Side-chain swaps in a minibinder against an SCP domain protein

The target was an SCP domain-containing protein from the Terrabacteria group. Its site centered on a strand running from S66 to A74, flanked by loops carrying F44, H46, Q76 and Y114 and by a mostly helical stretch from G85 to N95.

Target sequence: MLAQVVVLTNREREKAGLAPLGVDPMLCAAADAHSRDMAARDFFAHTSPDGRTVSDRVTALGYRYSRVAENIAAGQTTAEEVVTGWMNSPGHRANILIPQLRQIGVGHATGGEYGTYWTQVFGTQL

The starting binder had 66 residues. Its first strand lay alongside the target's strand, paired through backbone hydrogen bonds, while its second and third strands reached the target around N88 to G91.

Starting binder sequence: RRPGDRPLFYTSILIEPRRNADGTLRIRVVVESDVRRGDLRVVVRVVAVLDAGRLTVRVRASIFRQ

Computed backbone of the complex, before any changes:
């Protein structure tokens, strides 16, 4: 399921003439933790209830960046549905297609009010 | 929730910090929320730039019915 999110994301980048993103274990750990947190504490936001953002999550894991972005989604049940939904949303599509990105991490969790939570974290590492 | 009546939620953030030539900080943040439920779709986009202590914010909101 998560590997398919990466494959489908990189297909959209290839269609746009962009280099594929490499999976980064620090970004995956951040994305997984955020997805689990949204499900466990039943919230849907980039900012966690403790005030942490995607920047805080990746830097705590040792990821140093010149650019960071995050897409999240709730309610989708397949990798195809979530990636299609992001690509049909202009701001989410814009994040996926940033030419300078080099790494991706993905996360997914079940629970909470909306049943599913998905996270993509993107970065350009220093 | 009923199987055919689920709302779909998407939100994104982009954070781009940099240093200006004079050493001051510039941060660009773009946030977009895109929510669809039934025949309604709401999209809100916020662009905030903090540049050498000056904050500018632009907000655009769109509501679609289908």
């Amino acid at each position: 399921m998560l590997a398919q999110v990466v494959v489908l994301t990189n297909r959209e980048r290839e269609k746009a003439g962009l280099a594929p993103l490499g999976v980064d274990p620090m970004l995956c750990a951040a994305a997984d933790a955020h997805s689990r947190d949204m499900a466990a504490r039943d919230f849907f936001a980039h900012t966690s209830p403790d005030g942490r953002t995607v920047s805080d999550r990746v830097t705590a894991l040792g990821y140093r960046y010149s650019r960071v972005a995050e897409n999240i989604a709730a309610g989708q049940t397949t990798a195809e549905e979530v990636v299609t939904g992001w690509m049909n949303s202009p701001g989410h599509r814009a994040n996926i297609l940033i030419p300078q990105l080099r790494q991706i991490g993905v996360g997914h969790a079940t629970g909470g009010e909306y049943g599913t939570y998905w996270t993509q974290v993107f970065g350009t590492q220093l | 929730r009923r199987p055919g009546d689920r709302p779909l939620f998407y939100t994104s953030i982009l954070i781009e910090p940099r240093r200006n030539a004079d050493g001051t900080l510039r941060i660009r943040v773009v946030v977009e929320s895109d929510v669809r439920r039934g025949d309604l779709r709401v999209v809100v986009r916020v662009v905030a730039v903090l540049d050498a202590g000056r904050l500018t914010v632009r907000v655009r909101a769109s509501i679609f019915r289908q």

All structures and binding outcomes described here were computed, and none was measured. Each design was made from the best design so far and compared with it.

The first design carried E32->V, on the binder's second strand. The glutamate had rested against the target's G91 and hydrogen-bonded to its backbone. The model suggested that the swap made little difference to recognition of the target. Valine kept the packing and gave up the hydrogen bond, which was therefore probably worth little. The swap was not kept.

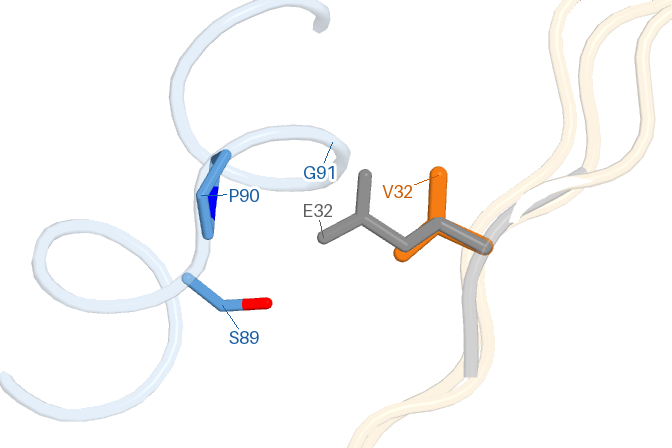
E32->V beside target residues S89, P90 and G91, with the old side chain in gray, the new one in orange and the target's residues in blue. The close-ups each come from a single predicted structure, whose polar contacts are dashed; the description keeps to bonds found in a majority of the models.

The next design combined I13->F and R41->I. On the binder's first strand, I13 had packed against the target's H46 and E70, with its backbone hydrogen-bonded to both and to N95. On the third strand, R41 had hydrogen-bonded to the target's N88 backbone. The predicted effect on binding was negative. The model could not place the binder with confidence, so there were no new contacts to read. A phenyl ring may have crowded the paired strands, and isoleucine cannot replace arginine's side-chain hydrogen bond, but the two effects could not be separated. Neither swap was kept.

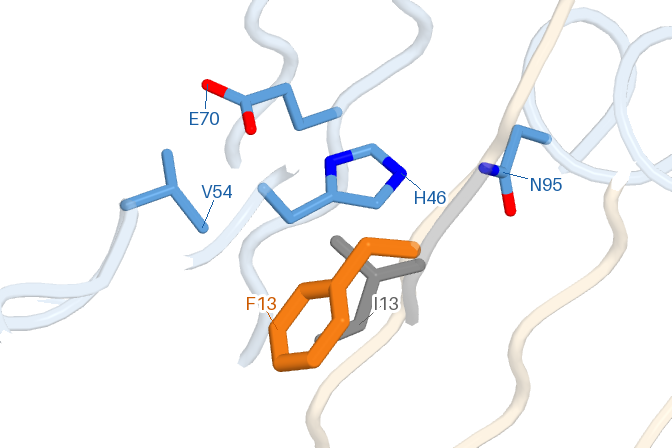
I13->F with target residues H46, V54, E70 and N95.

Y10->S changed a first-strand tyrosine that had lain against the target's A73, Q76, G85, W86 and H92 and hydrogen-bonded to Q76. For this design, predicted binding was lower. No reliable bound arrangement emerged. Serine has a hydroxyl but lacks the ring's reach and surface, so it probably left this pocket unfilled. Y10 stayed.

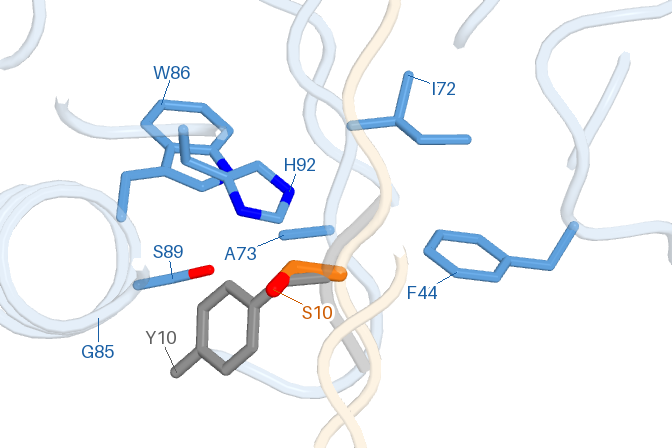
Y10->S with target residues F44, I72, A73, G85, W86, S89 and H92.

Next door was F9->A. The phenylalanine had packed on the target's F44, A74 and Y114, and its backbone had hydrogen-bonded to A74 and Q76. With this swap, binding held steady, per the model. Alanine still touched F44 and Y114 and paired with the A74 backbone, although the A74 packing and the Q76 bond were gone. The ring seemed dispensable as long as the strand stayed paired. The swap was not adopted.

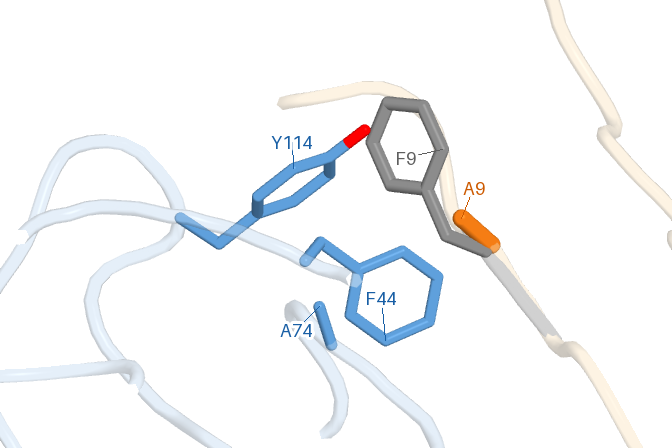
F9->A with target residues F44, A74 and Y114.

Farther along the strand came I15->L. The isoleucine had both packed against the target's V68 and paired with its backbone. This variant was predicted to bind about the same. Leucine made the same contacts, while elsewhere the binder's D34 stopped packing on the target's S89. Either aliphatic shape apparently suited V68, and I15 was retained.

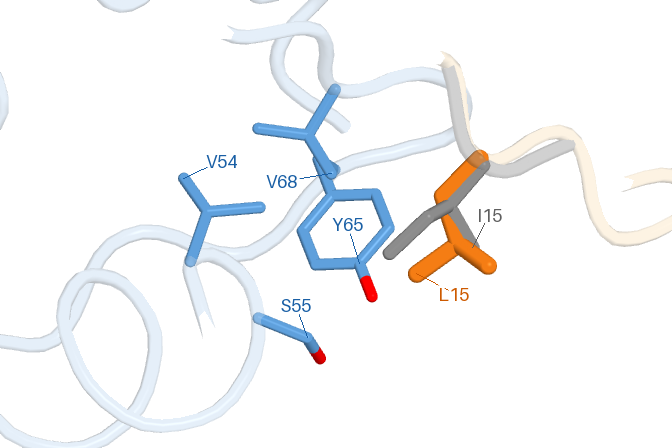
I15->L with target residues V54, S55, Y65 and V68.

T11->S removed a methyl group from the middle of the binder's first strand. The threonine had packed on the target's F44, H46 and I72 and hydrogen-bonded to H46, while its backbone bonded to H46, I72 and H92. The model suggested that the swap greatly enhanced recognition of the target. Serine kept every one of these contacts, and the binder's I13 lost its backbone hydrogen bond to H46, so the contacts did not explain the gain. Possibly the methyl had been a tight fit, and serine supplied the same hydroxyl with less crowding. This became the best design so far.

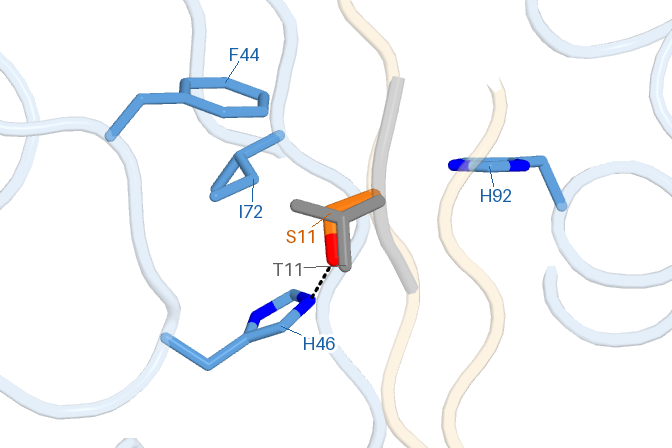
T11->S with target residues F44, H46, I72 and H92.

E16->W replaced a first-strand glutamate that had lain against the target's R67 and formed a salt bridge with it. The computed effect on binding was positive. Tryptophan packed on R67 without the salt bridge. A broad aromatic ring can lie along an arginine and interact with its positive charge, which may have been worth more than an ion pair competing with water. W16 was carried forward alongside S11.

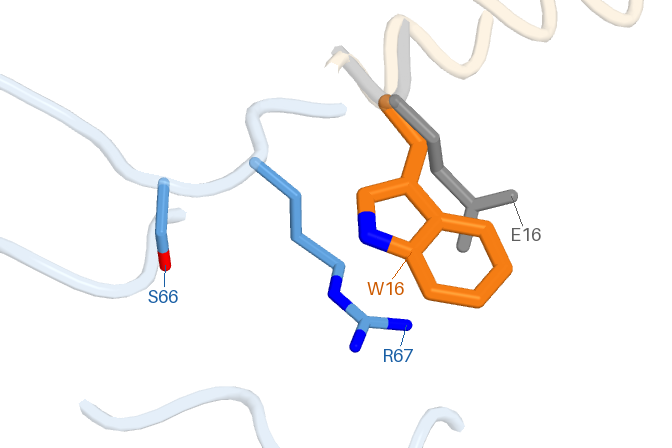
E16->W with target residues S66 and R67.

F9->L and E32->S were made together. The binder's F9 had sat against the target's F44, A74 and Y114, with backbone bonds to A74 and Q76, and E32 had packed on and hydrogen-bonded to G91. For the pair, predicted binding was higher. Leucine reproduced the phenylalanine's contacts, while serine only grazed G91 and H92. Elsewhere, the binder's P7 came to rest on the target's Y114, and R6 lost its salt bridge to the target's E81. The loop before the first strand may have settled differently, but this design alone could not assign the gain to either swap. Both were carried forward.

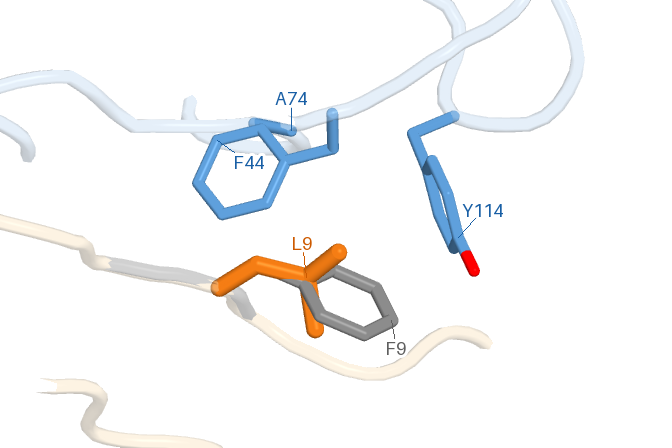
F9->L with target residues F44, A74 and Y114.

R6->Y fell in that binder loop, where the arginine had by then been packing on the target's Y114 and hydrogen-bonding to its backbone. Modelled binding held steady. Tyrosine also packed on Y114 and bonded to the backbone of the target's E113 instead. One contact seemed to substitute for the other, with no need for a positive charge. R6 stayed.

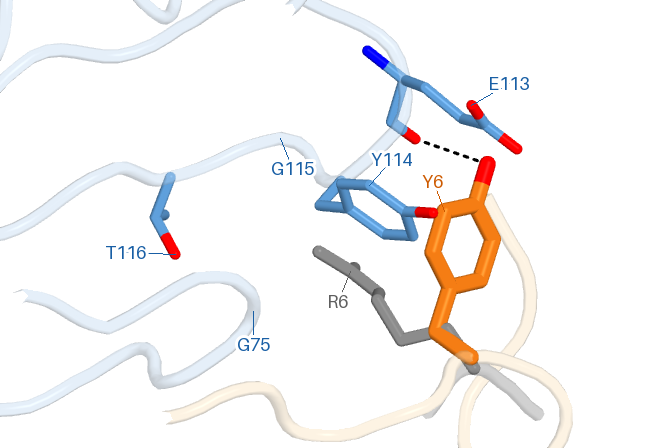
R6->Y with target residues G75, E113, Y114, G115 and T116.

S12->D put an acid in the middle of the first strand. The serine had packed on the target's H92, with its backbone hydrogen-bonded to H46 and H92. This variant was predicted to bind far worse. Yet aspartate kept those contacts, touched G91 and added hydrogen bonds to the side chain and backbone of H92. The cost of taking a carboxylate out of water, near the target's acidic E70, may have outweighed the extra bonds. The swap was dropped.

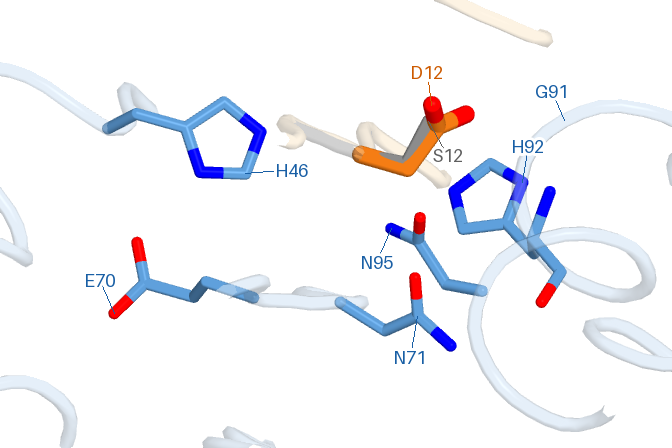
S12->D with target residues H46, E70, N71, G91, H92 and N95.

Y10->T returned to the binder tyrosine that spanned the target's A73, Q76, G85, W86 and H92. The model suggested that the swap severely hindered recognition of the target. Threonine still touched A73, W86 and H92 and gained a hydrogen bond to H92, but reached neither Q76 nor G85. The binder's R36 also lost a hydrogen bond to the G85 backbone. As with serine, a short side chain probably could not fill the pocket, and Y10 was kept.

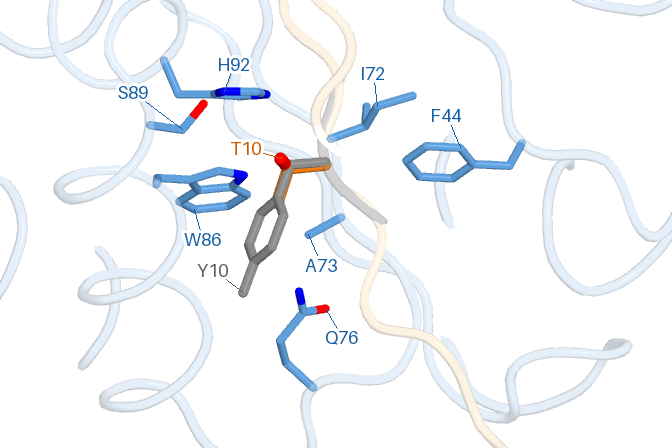
Y10->T with target residues F44, I72, A73, Q76, W86, S89 and H92.

R41->M changed the third-strand arginine that had hydrogen-bonded to the target's N88 backbone. The predicted effect on binding was strongly negative. Methionine only brushed N88, and the binder's P7 and D34 stopped packing on the target's Y114 and S89, respectively. Methionine is long but has no side-chain hydrogen-bond donor, so the arginine's bond probably helped hold the binder in position. This also made R41->I a plausible contributor to the earlier paired result, without clearing I13->F. R41 stayed.

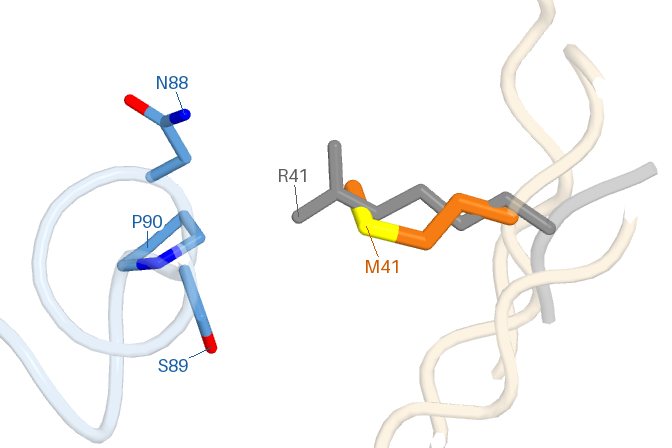
R41->M with target residues N88, S89 and P90.

L14->Y enlarged a first-strand residue that, in the best design so far, had touched only the target's I98. For this swap, computed binding was steady. Tyrosine kept I98, added packing on R67 and A69, and hydrogen-bonded to R67. There was apparently room for the ring, but the added contacts brought no clear benefit. L14 was retained.

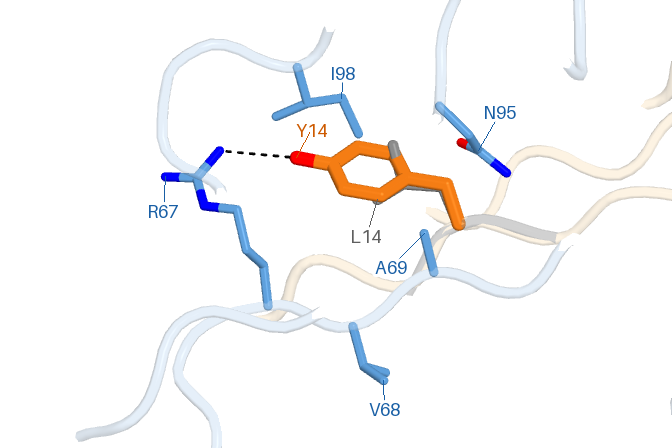
L14->Y with target residues R67, V68, A69, N95 and I98.

Y10->G removed the side chain that had occupied the target's pocket between A73, Q76, G85, W86 and H92. Binding dropped, per the model. Glycine made only glancing contact with F44, I72, A73 and H92. Hydrogen bonds were also lost from the binder's L9 to Q76, S12 to H92 and R36 to G85. Together with the serine and threonine results, this suggested that the tyrosine both filled the pocket and steadied its neighbors. The swap was discarded.

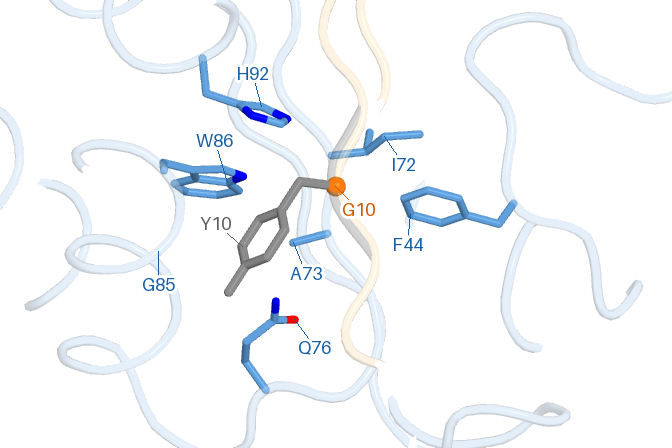
Y10->G with target residues F44, I72, A73, Q76, G85, W86 and H92.

L9->F restored the binder's original residue where leucine had packed on the target's F44, A74 and Y114 and made backbone bonds to A74 and Q76. This variant was expected to bind about the same. The contacts were unchanged. Because S32 was still present, the result pointed tentatively to E32->S as the more useful half of the earlier pair, though its faint contacts did not show why, and valine there had been neutral. L9 stayed.

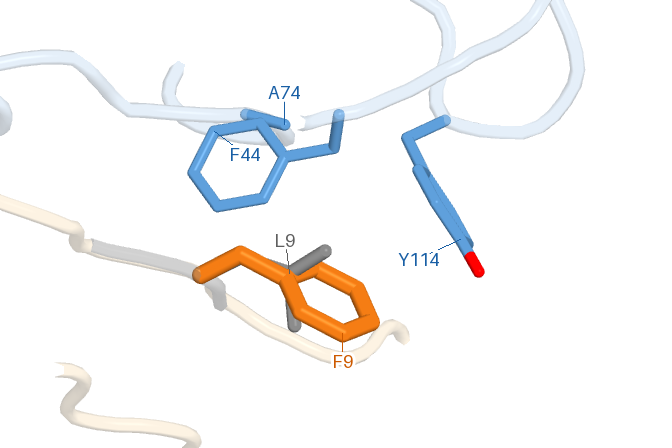
L9->F with target residues F44, A74 and Y114.

P17->I changed the proline at the end of the binder's first strand, which had packed on the target's Y65. The model suggested that the swap greatly hindered recognition of the target. Isoleucine gained a backbone hydrogen bond with the target's S66 but lost Y65. Proline's ring fits well against aromatic faces and also restrains the backbone, and the new bond probably could not make up for losing these features. P17 was kept.

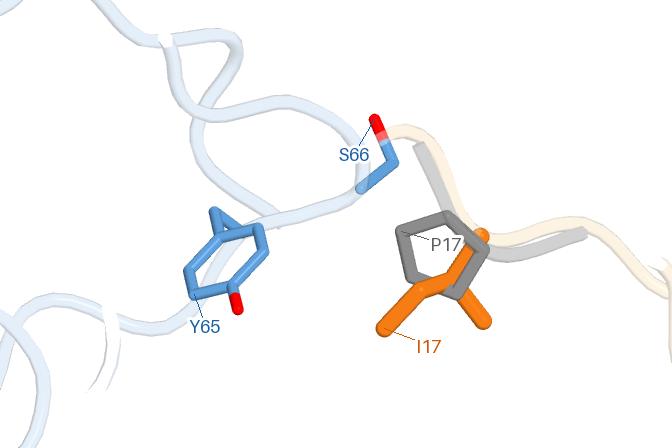
P17->I with target residues Y65 and S66.

The best design overall carried F9->L, T11->S, E16->W and E32->S. It was predicted to bind far better than the starting binder, and its interface was modelled with confidence.

Final binder sequence: RRPGDRPLLYSSILIWPRRNADGTLRIRVVVSSDVRRGDLRVVVRVVAVLDAGRLTVRVRASIFRQ

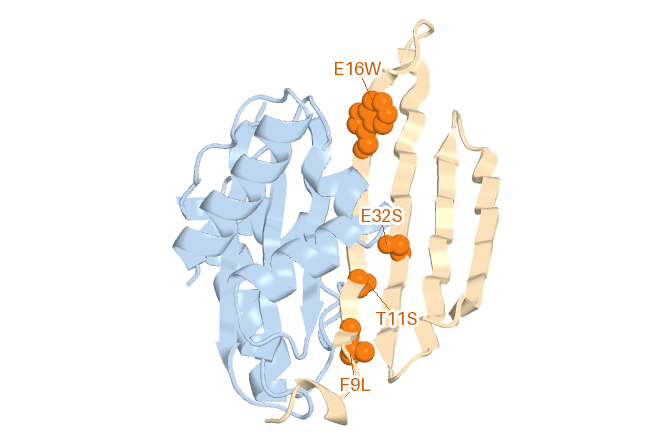
The whole final complex, with the target in pale blue, the binder in pale orange and the side chains that differ from the start as orange spheres.

Taken together, the predictions favored a binder strand paired with the target's V68, E70, I72 and A74 and closely fitted against H46 and H92. Along that strand they favored tyrosine at position 10 to fill the pocket by W86, serine over threonine at 11, a small neutral serine at 12, tryptophan at 16 against R67, and proline at 17 against Y65. Beyond it, they favored arginine at 41 to reach the N88 backbone and, less certainly, serine at 32. Binder positions 6, 9, 14 and 15 tolerated the alternatives tried, while position 13 was never tested alone. The changes to avoid, by these predictions, were a small residue at 10, aspartate at 12, isoleucine at 17 and a nonpolar side chain at 41, even where the swap offered a new hydrogen bond.